# Editing an antibody against a Microbispora DUF2470 protein

A largely helical surface that mixes small hydrophobic side chains with histidines and neighboring opposite charges poses a chemical problem: a binder has to cover the nonpolar parts while leaving the polar groups with partners or access to water. An antibody Fv faced such a site on a DUF2470 domain-containing protein from Microbispora. All structures and binding effects described here came from computation rather than experiment.

Target sequence: MAERMVRHVNESHSGQLREAAERLTGEPAPEVWLWELDRYGATLRPGPGHLVRVPWPAPVATPAALERALACLLSA

Starting antibody: VH: EVQLVESGAEVKKPGSSVKVSCKASGGSFSDHSFSWVRQAPGQGLEWMGGIVPIYDIANYAQKFQGRVTITADRSTSTVYMELSGLRSEDTAVYYCARGEPNLEEAYFDLWGRGTLVTVSS VL: QSVLTQPPSASGTPGQRVTISCSGSSSNIGRMKVYWYQQLPGTAPKLLIYRNNKRPSGVPDRFSGSKSGTSASLAISGLRSEDEADYYCATLDDSTYATVFGGGTKLTVL

Computed backbone of the complex, before any changes:
């Protein structure tokens, strides 16, 4: 399930992902990648050798909650 | 040309269920999200839940959890909403609305005309 | 009660500028992008403003949106009689993961 969301975001929402990474780090992130997604948070890769972990406020229990949590990260 | 077409108006008795359909035509289906938003007479808009057909994941507002089921049929480009245990307070116009999965979840760029569901004894 | 608070009504005369407020919290407007919908009498809602301040194609530039802190505002300049409608703000709430709407504002053009 998370694998489909990671693929979709990387293929379809790369601009929003870049905006999120730049907001979180304060640095340009033109080659950003959503690296992993799980019930505890998301991992962004703004560039080679650099990972940024974003925890959810609380662990998410369902795929539906995960989808909404990711939406919150990308829509902020 | 791109349209959401909902099923027709319904009159239901208290305690029964209703299933409303929303067919997407003239555009893509699987890579969008679809929400159900209702509006009681003279009242505001209320988000009930939505679905992302490509993930086959439905989300529900807490108020409707346990009473509402939202499903999608990708082969017919149709979303369904079923609401059970109907009460008079459920009398409303039910809209389907198209959005974007994982992004802009309050972004609804296309709306159906709405379906009136009347719950009366 | 709606999660987002709007005045139940607003009014103006043709040519005036009117603003409609939308008050939320740190878990919604304070962190999330805001959207506005126009609902003309007897019709479905229509997207008016997205991502705080952007207009879809076909929406006149006399409609504008802004947000500050936990509040958002829709402004309508050069008010016209066809602007008489209900207006709703909407956003995502990151504490409940729900899409939430304001209670709506009925705009009357006098």
């Amino acid at each position: 399930m998370a694998e489909r969301m990671v693929r979709h975001v990387n293929e379809s929402h790369s601009g929003q992902l870049r905006e999120a990474a730049e907001r979180l780090t304060g640095e340009p992130a033109p080659e950003v990648w959503l690296w992993e997604l799980d019930r505890y948070g998301a991992t962004l890769r703004p560039g080679p050798g650099h990972l940024v972990r974003v925890p959810w406020p609380a662990p998410v229990a369902t795929p539906a909650a995960l989808e909404r949590a990711l939406a919150c990260l990308l829509s902020a | 040309e791109v349209q959401l077409v909902e099923s027709g108006a319904e009159v239901k008795k208290p305690g029964s269920s209703v299933k409303v359909s929303c067919k997407a035509s003239g555009g893509s289906f699987s890579d969008h999200s679809f929400s159900w938003v209702r509006q009681a007479p003279g009242q505001g808009l209320e988000w009930m839940g939505g679905i992302v057909p490509i993930y086959d994941i439905a989300n529900y507002a807490q108020k409707f959890q346990g009473r509402v089921t939202i499903t999608a049929d990708r082969s017919t480009s149709t979303v369904y909403m079923e609401l059970s245990g109907l009460r008079s307070e459920d009398t409303a116009v039910y809209y389907c609305a198209r959005g974007e999965p994982n992004l802009e979840e309050a972004y609804f760029d296309l709306w159906g005309r709405g379906t009136l569901v009347t719950v009366s004894s | 009660q709606s999660v987002l608070t709007q005045p139940p009504s607003a009014s103006g005369t043709p040519g005036q500028r009117v603003t409609i407020s939308c008050s939320g919290s740190s878990s919604n407007i304070g962190r999330m992008k805001v959207y506005w919908y126009q609902q003309l009498p007897g019709t479905a809602p229509k997207l008016l403003i997205y991502r705080n301040n952007k207009r879809p194609s076909g929406v006149p530039d006399r409609f504008s949106g802004s947000k500050s802190g936990t509040s958002a505002s829709l402004a309508i300049s050069g008010l016209r009689s066809e602007d008489e409608a209900d207006y709703y703000c909407a956003t995502l709430d990151d504490s409940t993961y729900a899409t939430v709407f304001g209670g709506g504002t009925k705009l009357t053009v006098l």

Residues were numbered sequentially along each chain, without an antibody numbering scheme. Each candidate was made from and compared with the working design, the best one up to that point.

## Heavy-chain I57V and light-chain D94N

Heavy-chain I57, in CDR-H2, rested against target M1, P63 and A64, while light-chain D94, in CDR-L3, touched target C72. With I57V and D94N, predicted affinity was higher, and this candidate became the working design.

The shorter valine kept those contacts and added target E67, and the asparagine stayed on C72. A closer fit or the removal of a charge may have helped, but neither edit was tested alone.

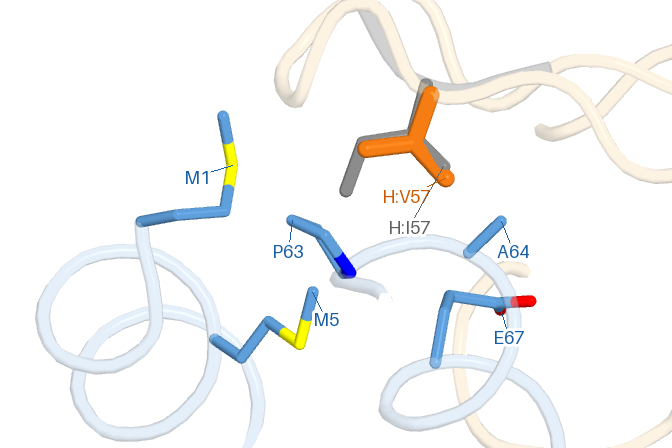
Heavy-chain I57V near target M1, P63, A64 and E67, with the old side chain gray, the new one orange and target residues blue. The close-ups each come from a single predicted structure, whose polar contacts are dashed; the discussion ignores those that don't recur across predictions.

## Heavy-chain Y55V and light-chain T99Q

Heavy-chain Y55, in CDR-H2, lay across target R4, M5, H8 and E67, and light-chain T99, in CDR-L3, hydrogen-bonded to target R68. The computed effect of Y55V with T99Q was strongly detrimental, and both were discarded.

The candidate could not be placed reliably on the target. Losing the broad ring or crowding R68 were possible causes, with no contacts available to distinguish them.

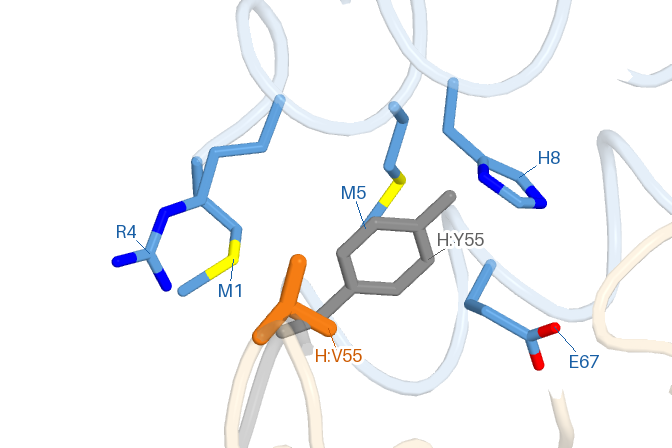
Heavy-chain Y55V, overlaid on the earlier design's pose, near target R4, M5, H8 and E67.

## Heavy-chain N59A and L103F

Heavy-chain N59, in CDR-H2, touched target A64 and R68 and hydrogen-bonded to E67. Heavy-chain L103, in CDR-H3, met target H13, Q16 and L74. The model indicated improved binding for N59A with L103F, and both were carried forward.

Alanine retained only the R68 contact. Phenylalanine spread over target V9, H13, E67, L70, A71 and L74, with its backbone hydrogen-bonded to S75. Fuller coverage of this mostly nonpolar patch plausibly outweighed the lost bond to E67, although either edit could have contributed.

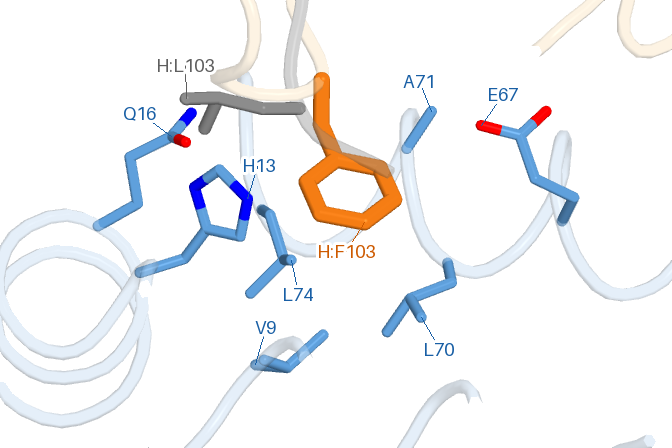
Heavy-chain L103F among target V9, H13, L70, A71 and L74.

## Heavy-chain V57P and A59E

Heavy-chain V57 contacted target M1, P63, A64 and E67, and heavy-chain A59 contacted target R68. V57P with A59E was instructive because it impaired predicted binding, so the working design stood.

Proline only grazed P63 and A64. Glutamate touched target A65 and R68 and hydrogen-bonded to the A65 backbone, which apparently could not offset the lost packing. An added negative charge near target E67 may also have been costly.

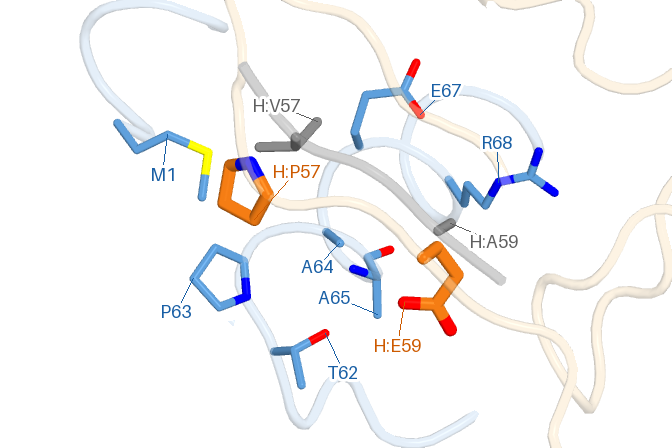
Heavy-chain V57P and A59E near target P63, A64, A65, E67 and R68.

## Heavy-chain F103I and light-chain L92V

Heavy-chain F103 covered the patch around target L70, while light-chain L92, in CDR-L3, touched target A71 and C72. The candidate with F103I and L92V was modelled as a worse binder than the working design and was set aside.

Isoleucine reached target H13, Q16 and L74, much as the original leucine had, and valine kept only C72. Both edits reduced nonpolar coverage, a likely reason for the decline.

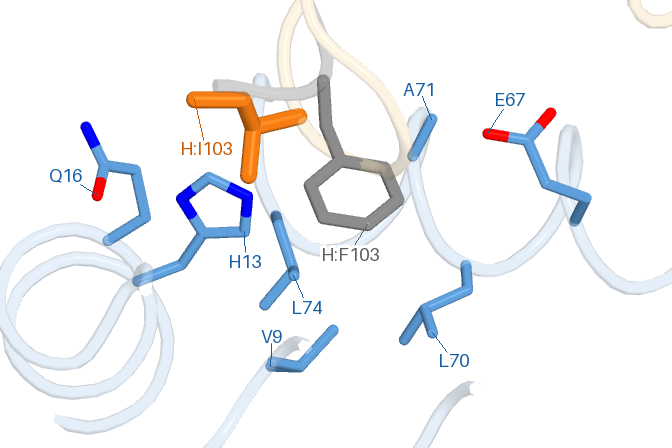
Heavy-chain F103I among target V9, H13, Q16, L70 and L74.

## Light-chain Y97V

Light-chain Y97, in CDR-L3, lay against target V60, R68, A69 and C72, and its backbone hydrogen-bonded to R68. With Y97V, predicted engagement of the target waned sharply, and tyrosine stayed.

Valine preserved the backbone bond and the R68 contact but lost the others. This suggested that the reach of the large side chain mattered, and that the backbone bond could not stand in for it.

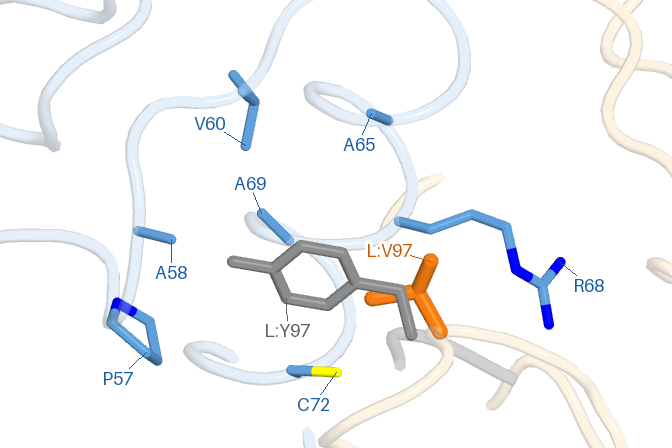
Light-chain Y97V beside target V60, R68, A69 and C72.

## Light-chain R31S

Light-chain R31, in CDR-L1, only brushed target A76. The R31S candidate's computed affinity seemed about the same as the working design's, and the edit was not kept.

Serine made similarly faint contact, so arginine's length and charge probably contributed little here.

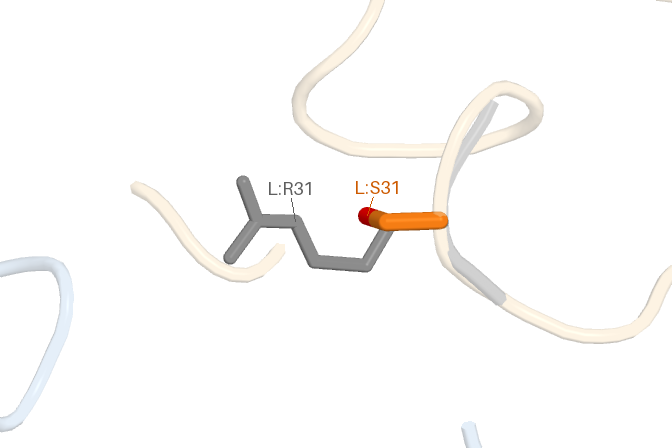
Light-chain R31S, with no target residue close enough to be drawn.

## Light-chain Y97I and T99I

Light-chain Y97 spanned target V60, R68, A69 and C72, while light-chain T99 hydrogen-bonded to R68. The predicted effect of Y97I with T99I was severely detrimental, and neither was retained.

No dependable bound arrangement emerged. The isoleucines removed both an aromatic ring and a polar partner for R68, although the earlier valine result suggested that losing the ring might have been enough.

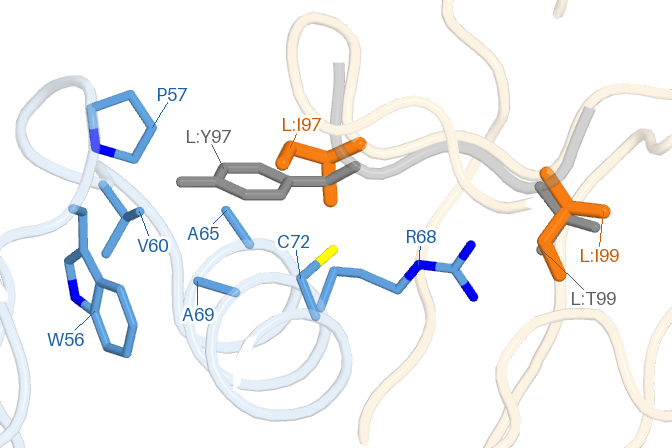
Light-chain Y97I and T99I, overlaid on the earlier design's pose, near target V60, R68, A69 and C72.

## Light-chain Y97E

Light-chain Y97E put a carboxylate in place of the ring lying on target R68 and its nonpolar neighbors. The model indicated greatly impaired binding, and the edit was dropped.

The complex was too uncertain to assign contacts. Glutamate can pair with arginine, but like valine and isoleucine it lacks the broad, flat face that this patch appeared to favor.

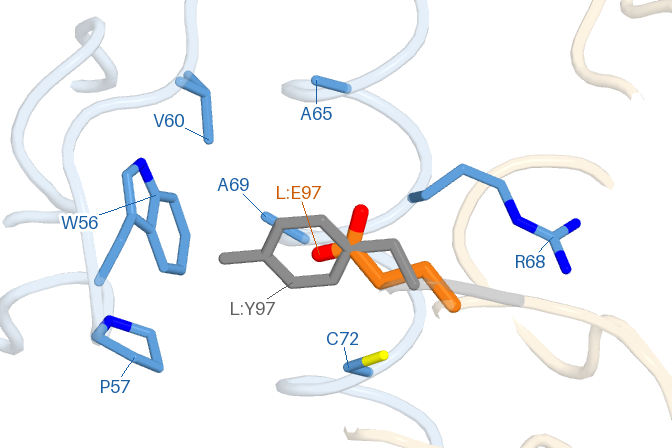
Light-chain Y97E near target V60, R68, A69 and C72.

## Heavy-chain A59L and light-chain K33Y

Heavy-chain A59 touched target R68. Light-chain K33, in CDR-L1, touched target A76, hydrogen-bonded to its backbone and sat near the like charge of target R23. A59L with K33Y merited a look because it weakened computed binding, leaving the working design unchanged.

Leucine added target A64, and tyrosine rested on target S75 and A76 without the hydrogen bond. That lost bond or the extra bulk at heavy-chain 59 might have been responsible.

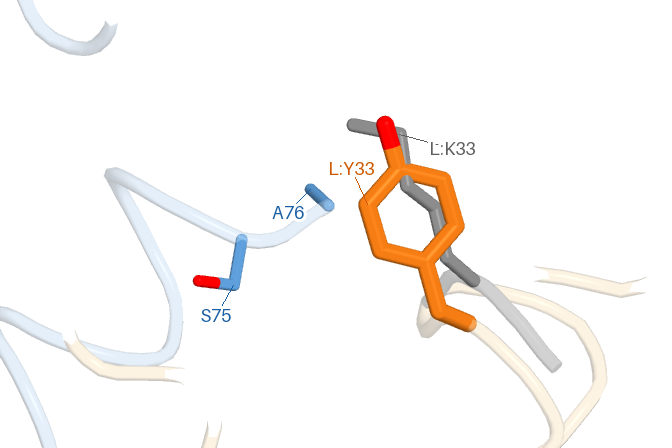
Light-chain K33Y beside target S75 and A76.

## Light-chain D93A

Light-chain D93, in CDR-L3, made marginal contact with target C72. The D93A candidate was predicted to be about as good a binder as the working design and was not adopted.

Alanine had no consistent target contact, which fitted a peripheral role for this position.

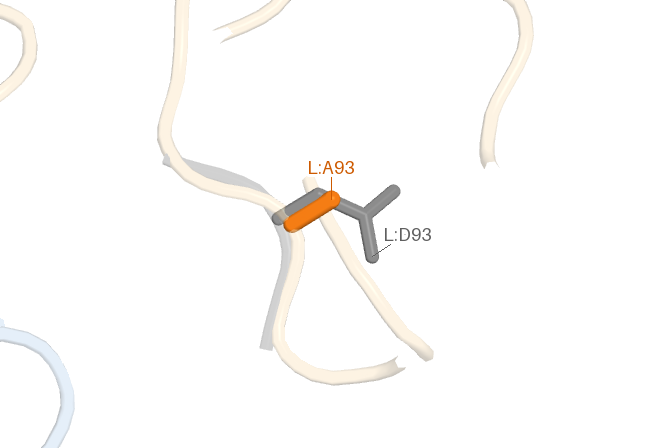
Light-chain D93A, with no target residue near enough to appear.

## Heavy-chain Y55R and V57M

Heavy-chain Y55 now touched target M5, H8 and E67 and hydrogen-bonded to H8. Heavy-chain V57 met target M1, P63, A64 and E67. With Y55R and V57M, modelled engagement persisted essentially unchanged, and the working design remained.

Arginine lost H8 but kept M5 and formed a salt bridge with E67, while methionine matched valine's contacts. The charge pairing may have compensated for the ring in a way that the earlier valine at heavy-chain 55 could not.

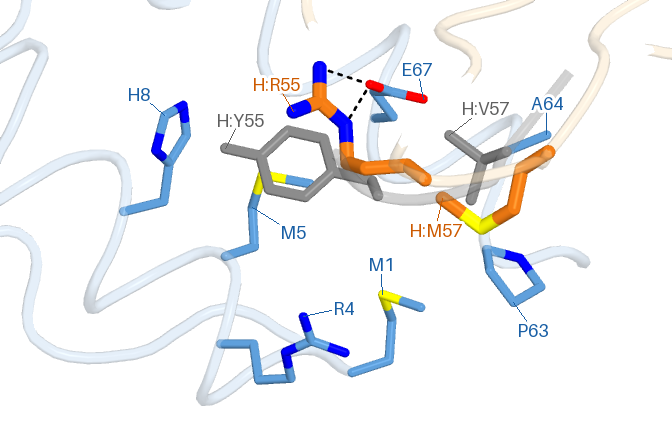
Heavy-chain Y55R and V57M near target M1, M5, H8, P63 and E67.

## Heavy-chain P101E

Heavy-chain P101, in CDR-H3, hydrogen-bonded through its backbone to target H13. The P101E candidate's predicted affinity was higher than the working design's, and the edit was carried forward.

Glutamate kept the backbone bond, packed against target H8 and hydrogen-bonded to both H8 and H13, while heavy-chain Y55 gave up its bond to H8. The gain plausibly came from offering the histidines a carboxylate acceptor, since proline's side chain cannot form hydrogen bonds.

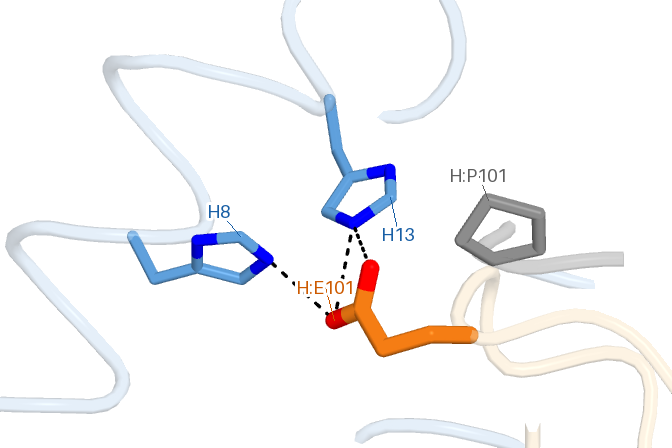
Heavy-chain P101E beside target H8 and H13.

## Heavy-chain N102Q and light-chain N94M

Heavy-chain N102, in CDR-H3, used its backbone to hydrogen-bond to target Q16, and light-chain N94 touched target C72. The computed effect of N102Q with N94M was roughly neutral, and neither was kept.

Glutamine touched target H8 instead, and methionine reached target P57 as well as C72. Heavy-chain E101 lost its H8 contacts, so gains and losses may have cancelled.

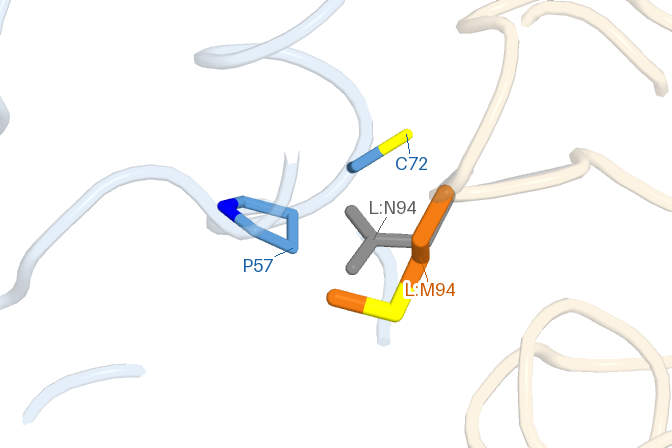
Light-chain N94M beside target P57 and C72.

## Light-chain R31K

Light-chain R31 still only skimmed target A76. For R31K, the model indicated essentially unaltered binding, and arginine stayed.

Lysine grazed the same residue. Together with the serine result, this suggested that keeping or removing the charge made little difference.

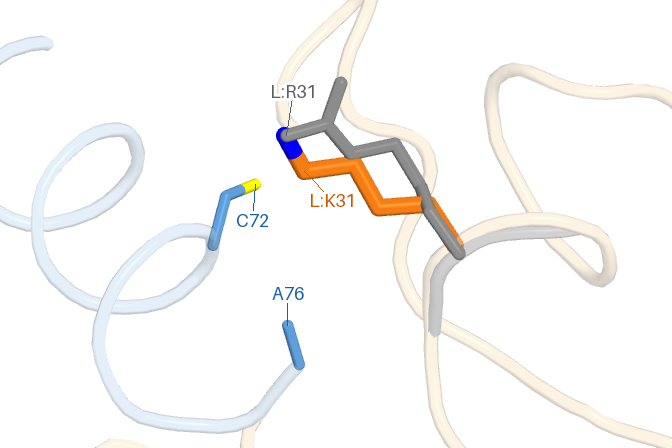
Light-chain R31K near target C72 and A76.

## Heavy-chain N102Q

Heavy-chain N102, with its backbone bond to target Q16, was next edited alone. N102Q was informative because it hardly moved predicted binding, and it was not adopted.

Glutamine lost that bond and only brushed target H8, H13 and E67, while heavy-chain E101 again lost H8. The contacts did not explain this tolerance, though it hinted that E101's bonding to H13 mattered more than its bonding to H8.

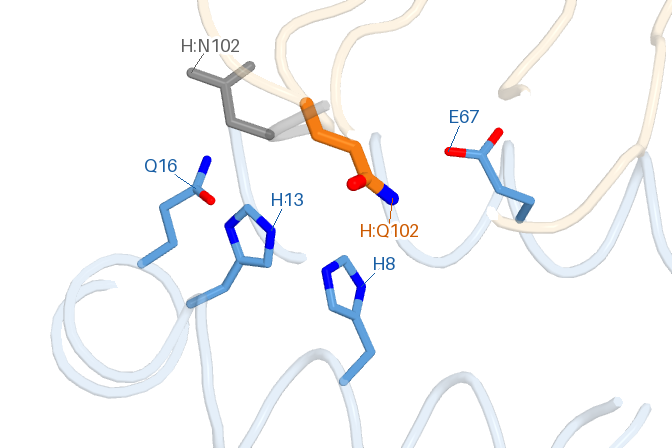
Heavy-chain N102Q near target H8, H13, Q16 and E67.

## The resulting design and the target's preferences

The best design carried heavy-chain I57V, N59A, P101E and L103F with light-chain D94N. It was predicted to bind far better than the starting antibody, with a confidently modelled interface.

Final antibody: VH: EVQLVESGAEVKKPGSSVKVSCKASGGSFSDHSFSWVRQAPGQGLEWMGGIVPIYDVAAYAQKFQGRVTITADRSTSTVYMELSGLRSEDTAVYYCARGEENFEEAYFDLWGRGTLVTVSS VL: QSVLTQPPSASGTPGQRVTISCSGSSSNIGRMKVYWYQQLPGTAPKLLIYRNNKRPSGVPDRFSGSKSGTSASLAISGLRSEDEADYYCATLDNSTYATVFGGGTKLTVL

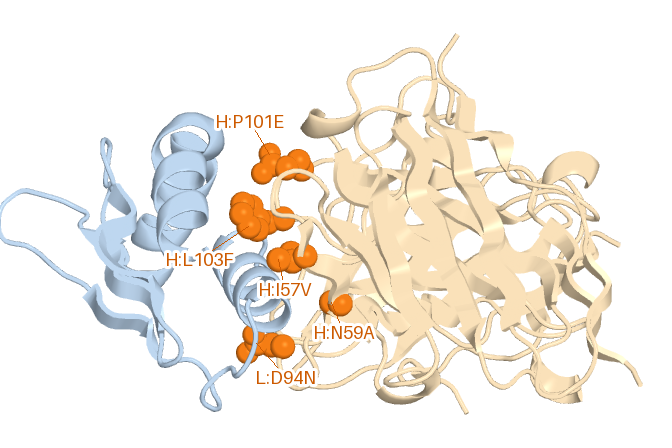
The whole final complex, with the target pale blue, the binder pale orange and side chains that differ from the start as orange spheres.

The predictions favored broad aromatic side chains on the target's nonpolar patches. The clearest case was tyrosine at light-chain 97, over target V60, R68, A69 and C72. Phenylalanine at heavy-chain 103, over target V9, L70, A71 and L74, had support only from paired edits. For the target's histidines, the predictions favored glutamate at heavy-chain 101, the only gain traced to a single edit.

More tentatively, they favored tyrosine or arginine at heavy-chain 55 to reach target M5 and E67, valine or methionine at heavy-chain 57, a small residue at heavy-chain 59 and leucine at light-chain 92. The favored design also preserved polar partners: light-chain T99 and heavy-chain E105 for target R68, and light-chain K33 for the backbone of target A76. Light-chain 31 and 93 and heavy-chain 102 tolerated the edits tried.

Above all, the predictions argued against replacing light-chain Y97 with a branched aliphatic or acidic residue. Paired edits also cautioned against shrinking heavy-chain 55 or 103, placing proline at heavy-chain 57, enlarging heavy-chain 59, or giving up the hydrogen bonds at light-chain 33 and 99.